User: The target is a bacterial enzyme of the catechol 2,3-dioxygenase-like lactoylglutathione lyase family: MQPIIDHIQITVKDLDAAEAFYDRLMPILGFDLAHKAKGKVPAHEFEVVEYYHPALIFAINSPRSAFKDDSIHRRKPGALHHIAFKASSRNEIDELYPLIKAAGAHIVDVPKFYPQHGESYYALFFKDQEGIKYELVFEEGRMG

The starting binder is a nanobody: EVQLVESGGGLVQAGGSLRLSCVASGIIIRNNLIAWYRQPPGNERDWVATIIQGVPLYADSVKGRFTVSRDNAKNTLYLQMNSLEPEDTATYYCWDFKKKIWGQGTLVTVSS

In silico complex, binder last:
């Protein structure tokens, strides 16, 4: 078993507003918008937008109508705390940071070292407009 | 083979204007994310501008002075630089995010 994530799907509150943001963010992260797809899933009462990368599919969906007014908080039980994308180098994180900011992300903290996670642990934390949190991370020799 | 070729750099007085071109070959510019970066003498490369889904995005240092655009028929990304300042002195590069390729760069020198 190779524990490689094939796809991730996240429920957002406002799919139209989220699509506008993720259309700007996902190309910065290497996703190919030529293969972006949209669909409806009536059996589960949502619409979905899918972003494609050779390594994984990232999708956002509308909430079921019964939950459209629910608040998002990443520390509630069962909530998405954050997703980390692996960068190829510290330089890549530094180069992508100003674009991610310009795309409209809320920057939680600038790129920096986090020695409490390891001497070479280097990361950027940011959120979408709804408070869903992401990380770009680079760490040397993790398996050592 | 993918290439990015920048041109249009030169010496210009403060307050002046230049237009840079980045001609792409081996890729279709419409289907790729290509950005302008610059490297001031003795410094790191900094992002300047790009177009994502028809929306131009700018670094704070150039907002209101620089305009990024593209011509899909000519497979070319442009950077119109107005109200140039000595701090804009740099080598300007194109970067393709998908292929991870830099152009050779074009030097812009702004004298006071």
């Amino acid at each position: 078993m190779q524990p490689i994530i094939d796809h991730i799907q996240i429920t957002v509150k406002d799919l139209d507003a989220a699509e506008a943001f993720y259309d700007r963010l996902m190309p910065i992260l290497g996703f190919d918008l030529a293969h972006k797809a949209k669909g409806k899933v009536p059996a589960h009462e949502f619409e979905v937008v899918e972003y494609y990368h050779p390594a994984l599919i990232f999708a956002i969906n509308s909430p079921r109508s019964a939950f459209k007014d629910d608040s998002i908080h990443r520390r509630k039980p069962g909530a998405l705390h954050h997703i980390a994308f692996k960068a190829s180098s510290r330089n890549e994180i530094d180069e992508l940071y100003p674009l991610i900011k310009a795309a409209g992300a809320h920057i939680v903290d600038v790129p920096k070292f986090y020695p409490q996670h390891g001497e070479s642990y280097y990361a950027l934390f940011f959120k979408d407009q709804e408070g869903i949190k992401y990380e770009l991370v680079f760490e040397e020799g993790r398996m050592g | 083979e993918v290439q990015l070729v920048e041109s249009g750099g030169g010496l210009v007085q403060a307050g002046g204007s230049l237009r840079l071109s980045c001609v792409a070959s081996g890729i279709i510019i419409r289907n790729n994310l290509i950005a302008w970066y610059r490297q001031p003498p003795g410094n790191e490369r900094d992002w300047v501008a790009t177009i994502i889904q028809g929306v131009p995005l700018y670094a704070d240092s150039v907002k209101g002075r620089f305009t990024v655009s593209r011509d899909n028929a000519k497979n070319t990304l442009y950077l119109q630089m107005n109200s140039l300042e000595p701090e804009d002195t740099a080598t300007y590069y194109c970067w393709d995010f998908k292929k991870k390729i830099w152009g050779q760069g074009t030097l812009v020198t702004v004298s006071s």

Where do they meet?

Model: At a mostly helical patch, where target P27, I28, P98, L99 and A102 offer nonpolar surface beside the charged R24 and E95 and a loop carrying F31 and D32. Numbering is sequential along each chain, not an antibody scheme. All structures and outcomes here are predictions, not measurements. Each candidate is compared with the template, meaning the best design so far.

User: Suppose the binder gets R30→K + L33→S in CDR1. What happens to predicted binding?

Model: Predicted binding increases greatly, and this becomes the template. Binder L33 lies against target P27 and I28, whereas S33 makes no lasting contact, nor does either residue at 30. The nanobody repositions, giving up a salt bridge to target D32, while its Q53 reaches target P27 and hydrogen bonds to the backbone of target F31 and L33. A smaller residue 33 may allow that fit, but the swaps are not separated.

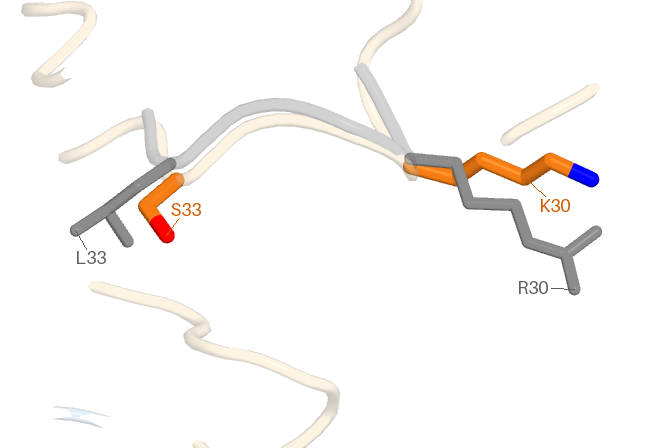
L33→S and R30→K, with the old binder laid onto the new pose and no target residue near enough to draw; close-ups show old side chains in gray, new ones in orange and target residues in blue. Dashes in these pictures mark polar contacts in a single prediction; the text goes by what most predictions agree on, which may be fewer bonds.

User: Is the N31→T variant predicted to bind less or more avidly than the template?

Model: Far less avidly, by prediction, and it cannot be placed reliably on the target. Binder N31, in CDR1, has no stable target contact to lose, so contacts do not explain this.

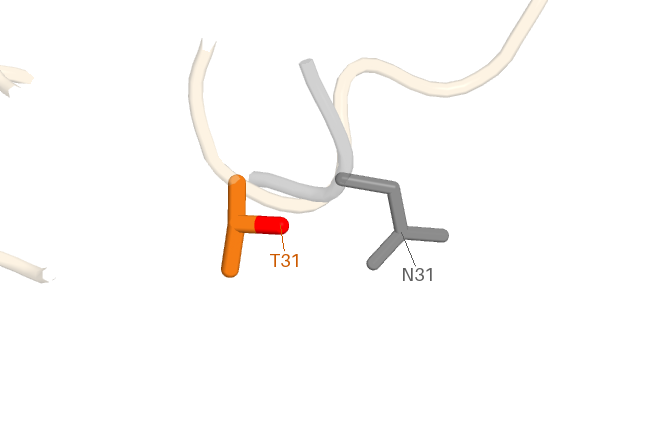
N31→T laid onto the template's pose, with no target residue near enough to draw.

User: Would I28→T in the binder's CDR1 be expected to raise or lower binding?

Model: Lower it sharply, most likely. Neither side chain engages the target, yet the binder settles differently. Its Y37 gains a hydrogen bond to the target E95 backbone, while Q53 loses P27 and both backbone bonds, which may be the greater cost.

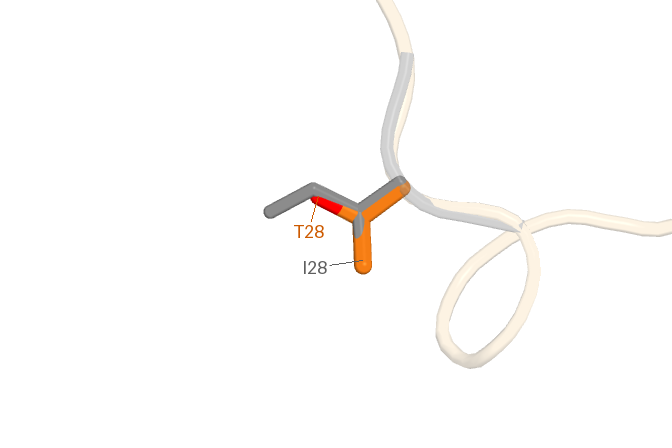
I28→T, with the old binder laid onto the new pose and no target residue near enough to draw.

User: What happens to modelled binding with N31→T + N32→S + G54→T?

Model: Predicted binding decreases steeply. These CDR1 and CDR2 positions stay off the target before and after, but the binder again moves and Q53 loses the same backbone bonds. The swaps may alter loop shape, though no single one can be blamed.

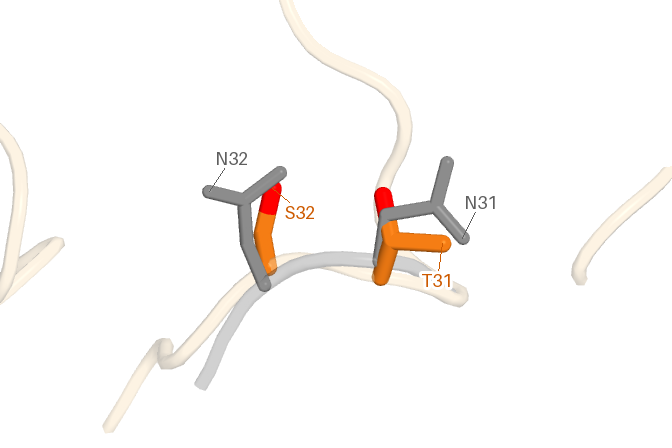
N31→T and N32→S, with the old binder laid onto the new pose and no target residue near enough to draw.

User: Is I34→L + I52→V expected to bind less or more avidly?

Model: About equally in the prediction, so the template stays. In CDR2, binder I52 touches target P27 and I28, and the shorter valine keeps only P27. Position 34 is out of contact either way. Binder T50 picks up target L99 as binder L57 lets go of R24, perhaps an even trade.

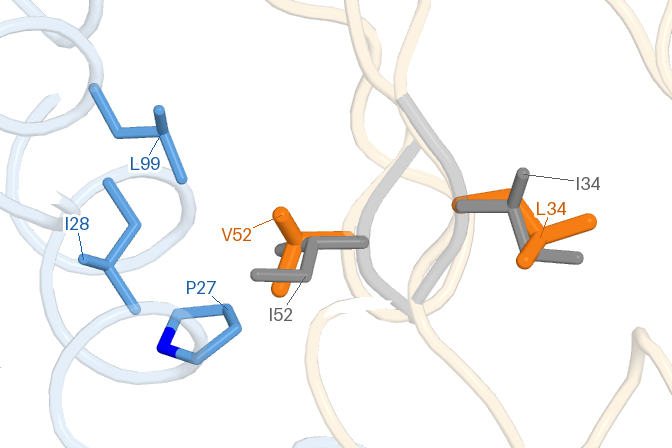
I52→V and I34→L near target P27, I28 and L99.

User: Would S33→M + I52→V be predicted to raise or lower binding?

Model: Lower it greatly, most likely. No dependable binding arrangement emerges, so the new contacts are unknown. The valine was tolerated alongside L34, which suggests that the long methionine, or the pairing, is unsuited to this template.

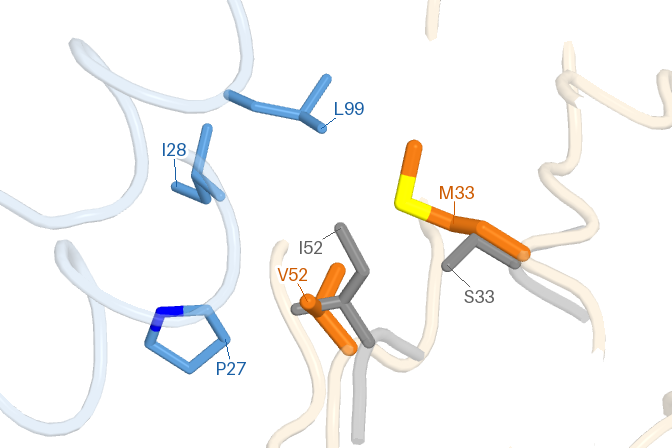
I52→V and S33→M laid onto the template's pose, near target P27, I28 and L99.

User: Say L57→K + F97→W go in. What happens?

Model: Predicted binding falls steeply, with no trustworthy placement. Binder L57 in CDR2 nestles among target R24, I28, L99, A102 and A103, and F97 in CDR3 rests on L99. Lysine would bring charge into a largely greasy hollow, and tryptophan adds bulk. Either could be responsible.

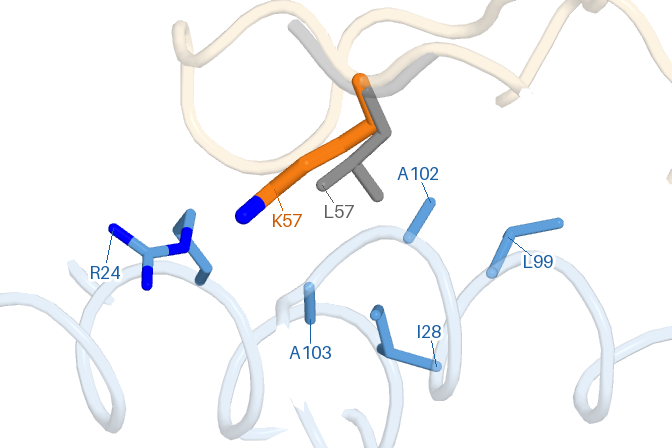
L57→K laid onto the template's pose, among target R24, I28, L99, A102 and A103.

User: Is I52→S + V55→W + L57→K predicted to be a less or more avid binder?

Model: Far less avid, as modelled, and its position is again uncertain. Three CDR2 contacts change together: I52 on target P27 and I28, V55 on R24, and L57 in its hollow. Two nonpolar side chains turn polar and a small one turns bulky, plausibly spoiling the fit.

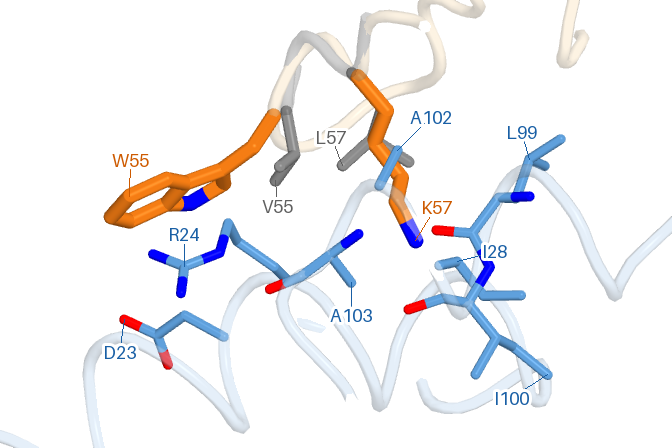
L57→K and V55→W laid onto the template's pose, near target R24, I28, L99 and A102.

User: Would I34→L + F97→Y be expected to raise or lower binding?

Model: Raise it, most likely, and both swaps carry forward. Binder F97 touches target L99, whereas Y97 lies against E95, and binder T50 now meets L99. Position 34 still makes no contact. A ring with a polar tip may suit this boundary between greasy and charged surface, though tyrosine is not tested without L34.

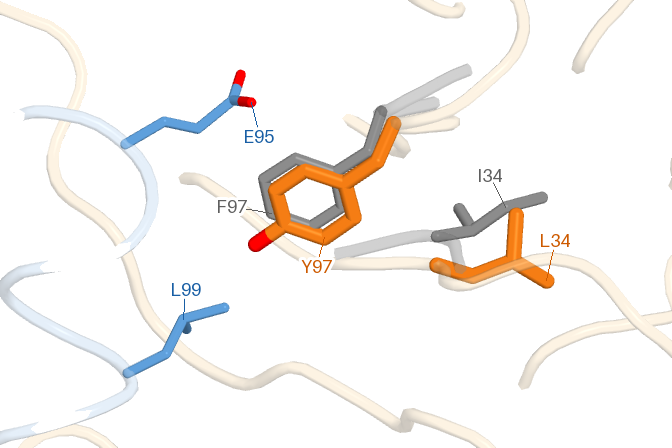
F97→Y and I34→L near target E95 and L99.

User: What happens to computed binding with P56→L?

Model: Predicted binding increases, giving a new template. Neither residue holds a lasting target contact, so contacts offer no explanation. Removing proline's backbone constraint might help CDR2 settle.

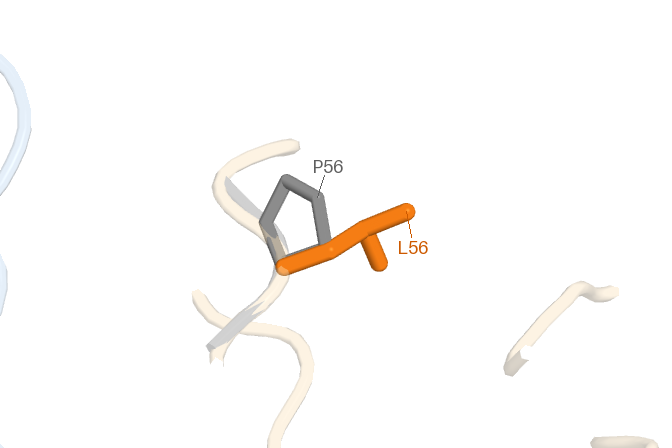
P56→L, with no target residue near enough to draw.

User: Is the Q53→R variant expected to bind less or more avidly?

Model: Far less avidly, the prediction says, with no reliable docking. Binder Q53 leans on target P27 and hydrogen bonds to the F31 and L33 backbone. Its amide can both donate and accept such bonds. Arginine is longer and its side chain only donates, so it probably cannot reproduce that fit, even with acidic target D32 nearby.

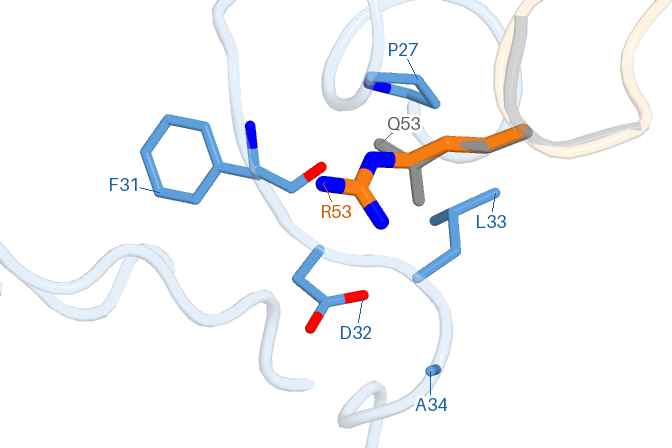
Q53→R laid onto the template's pose, near target P27, F31, D32 and L33.

User: Would I28→T + S33→M + I52→V be expected to raise or lower binding?

Model: Raise it, most likely, and all three enter the template. Binder M33 reaches target L99, which serine does not, V52 keeps P27, and T28 stays clear of the target. Binder W95 loses a hydrogen bond to target E95. Extra nonpolar cover on L99 may help, but I28→T alone and the other two as a pair both fared badly earlier. Their effect seems to depend on the combination, or on the L34, L56 and Y97 now present.

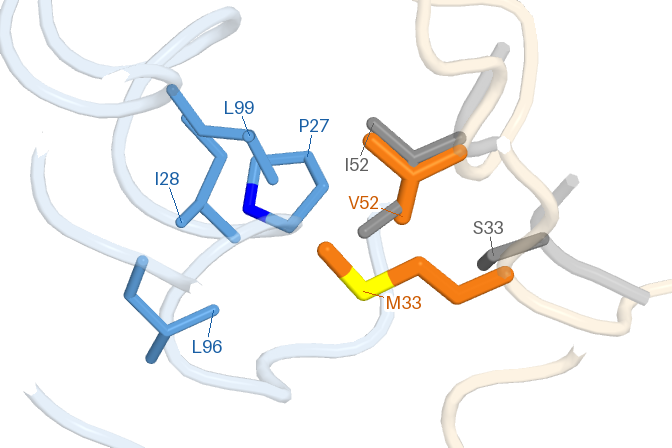
I52→V and S33→M near target P27, I28, L96 and L99.

User: Suppose V52→L + L56→E come next. What happens?

Model: Predicted binding decreases. Binder L52 touches target I28 as well as P27, while E56, like the leucine before it, only grazes R24 and forms no salt bridge. The cost could lie in leucine's shape or glutamate's charge.

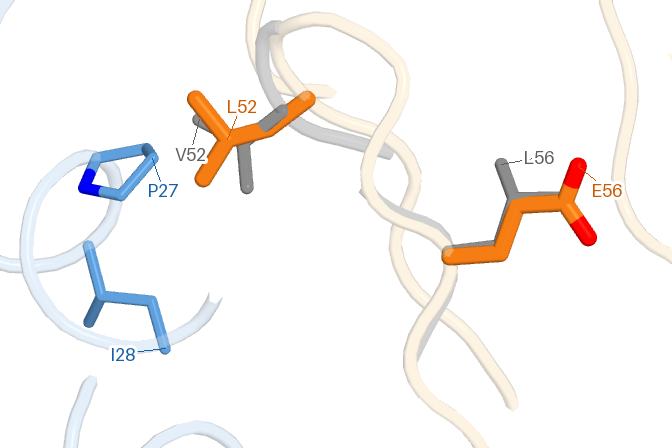
V52→L and L56→E near target P27 and I28.

User: Is Y97→W predicted to bind less or more avidly?

Model: Much less avidly, by prediction. Tryptophan keeps tyrosine's contacts with target E95 and L99 and adds L96, so lost contacts are not the reason. The double ring may fit awkwardly, and it lacks tyrosine's hydroxyl.

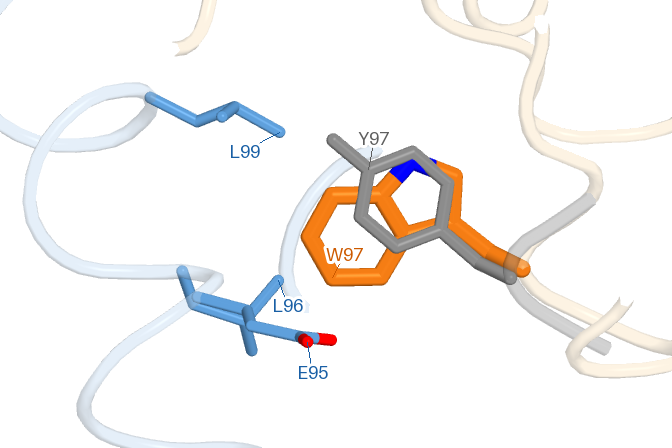
Y97→W against target E95, L96 and L99.

User: Would V55→P + Y97→D be expected to raise or lower binding?

Model: Lower it greatly, most likely, and no credible complex emerges. In the template, V55 rests on target R24, and Y97 on E95 and L99. Proline constrains the backbone, while aspartate removes the ring and would put a negative charge near E95. Both are plausible causes.

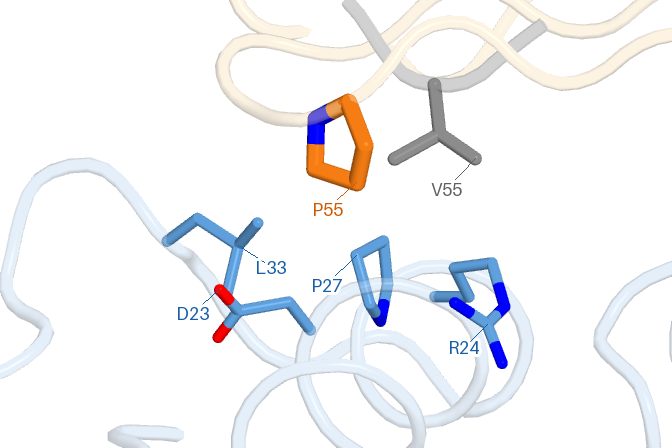
V55→P near target D23, R24, P27 and L33.

User: What happens with V55→A?

Model: Predicted binding decreases. Valine sits against target R24, but alanine only brushes it, and a new contact between binder Q53 and target L33 does not compensate. Valine's branches probably cover the nonpolar stem of the arginine better.

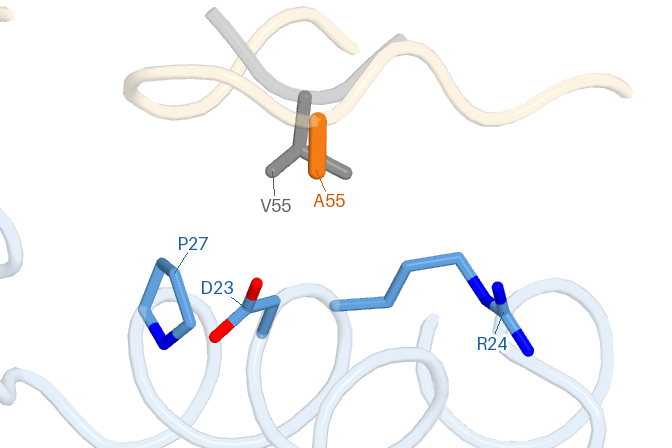
V55→A near target D23, R24 and P27.

User: Is the V52→Y variant expected to be less or more avid than the template?

Model: Far less avid, as computed. Tyrosine keeps target P27, adds I28 and hydrogen bonds to the R24 backbone, and binder M33 gains contacts too. However, binder Q53 loses its bond to the F31 backbone while gaining one to D32, and binder L57 loses target I28 and A103. The large ring seems to disturb its neighbors' fit.

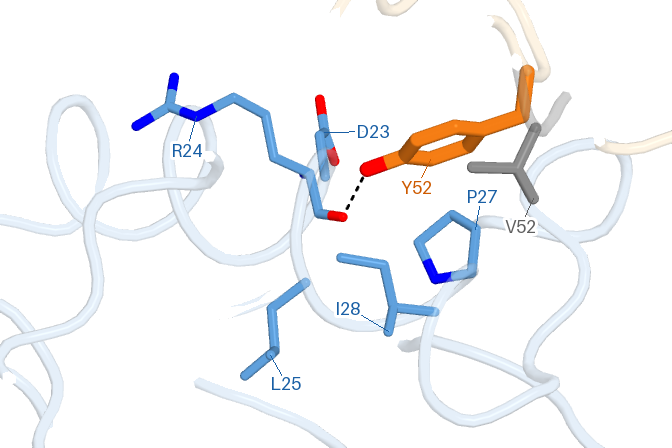
V52→Y near target R24, P27 and I28.

User: Would L57→V be predicted to raise or lower binding?

Model: Lower it, most likely, so the template stays. Valine retains target L99, A102 and A103 but no longer reaches I28. Leucine's extra length appears to bridge the two helices.

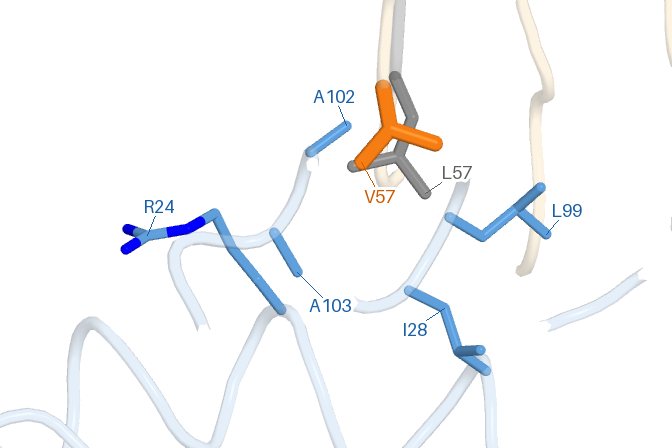
L57→V among target R24, I28, L99, A102 and A103.

User: Which design is best overall?

Model: The one carrying I28→T + R30→K + L33→M + I34→L + I52→V + P56→L + F97→Y. It is predicted to bind far better than the start, with a confidently modelled interface.

Its sequence is: EVQLVESGGGLVQAGGSLRLSCVASGITIKNNMLAWYRQPPGNERDWVATIVQGVLLYADSVKGRFTVSRDNAKNTLYLQMNSLEPEDTATYYCWDYKKKIWGQGTLVTVSS

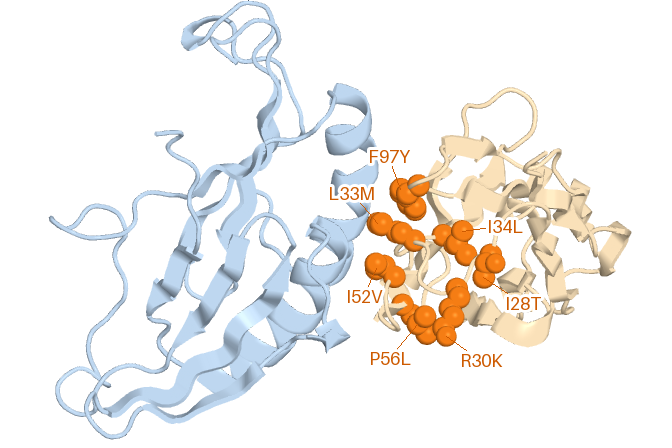
The final complex, with the target in pale blue, the binder in pale orange and side chains that differ from the start as orange spheres.

User: What does this target want from a binder?

Model: The predictions favor closely fitted nonpolar contacts with a polar anchor at the edge. Binder Q53 supplies that anchor, bonding to the backbone of target F31 and L33. Leucine at 57 spans target I28, L99, A102 and A103, while framework W47, never varied, covers P98, L99 and A102. Binder M33 and T50 also meet L99. Position 52 favors a compact branched side chain on target P27, position 55 valine against R24, and position 97 a single aromatic ring, tyrosine in the best design, over E95 and L99.

They disfavor large rings at 52, tryptophan at 97, arginine at 53, and shortening 55 or 57. Charge at 57 or 97 also looks risky, though it appears only alongside other swaps. Added contacts need not improve predicted binding, and loop positions away from the target, such as binder 28, 31 and 56, can matter, so each swap is best judged in the design that will carry it.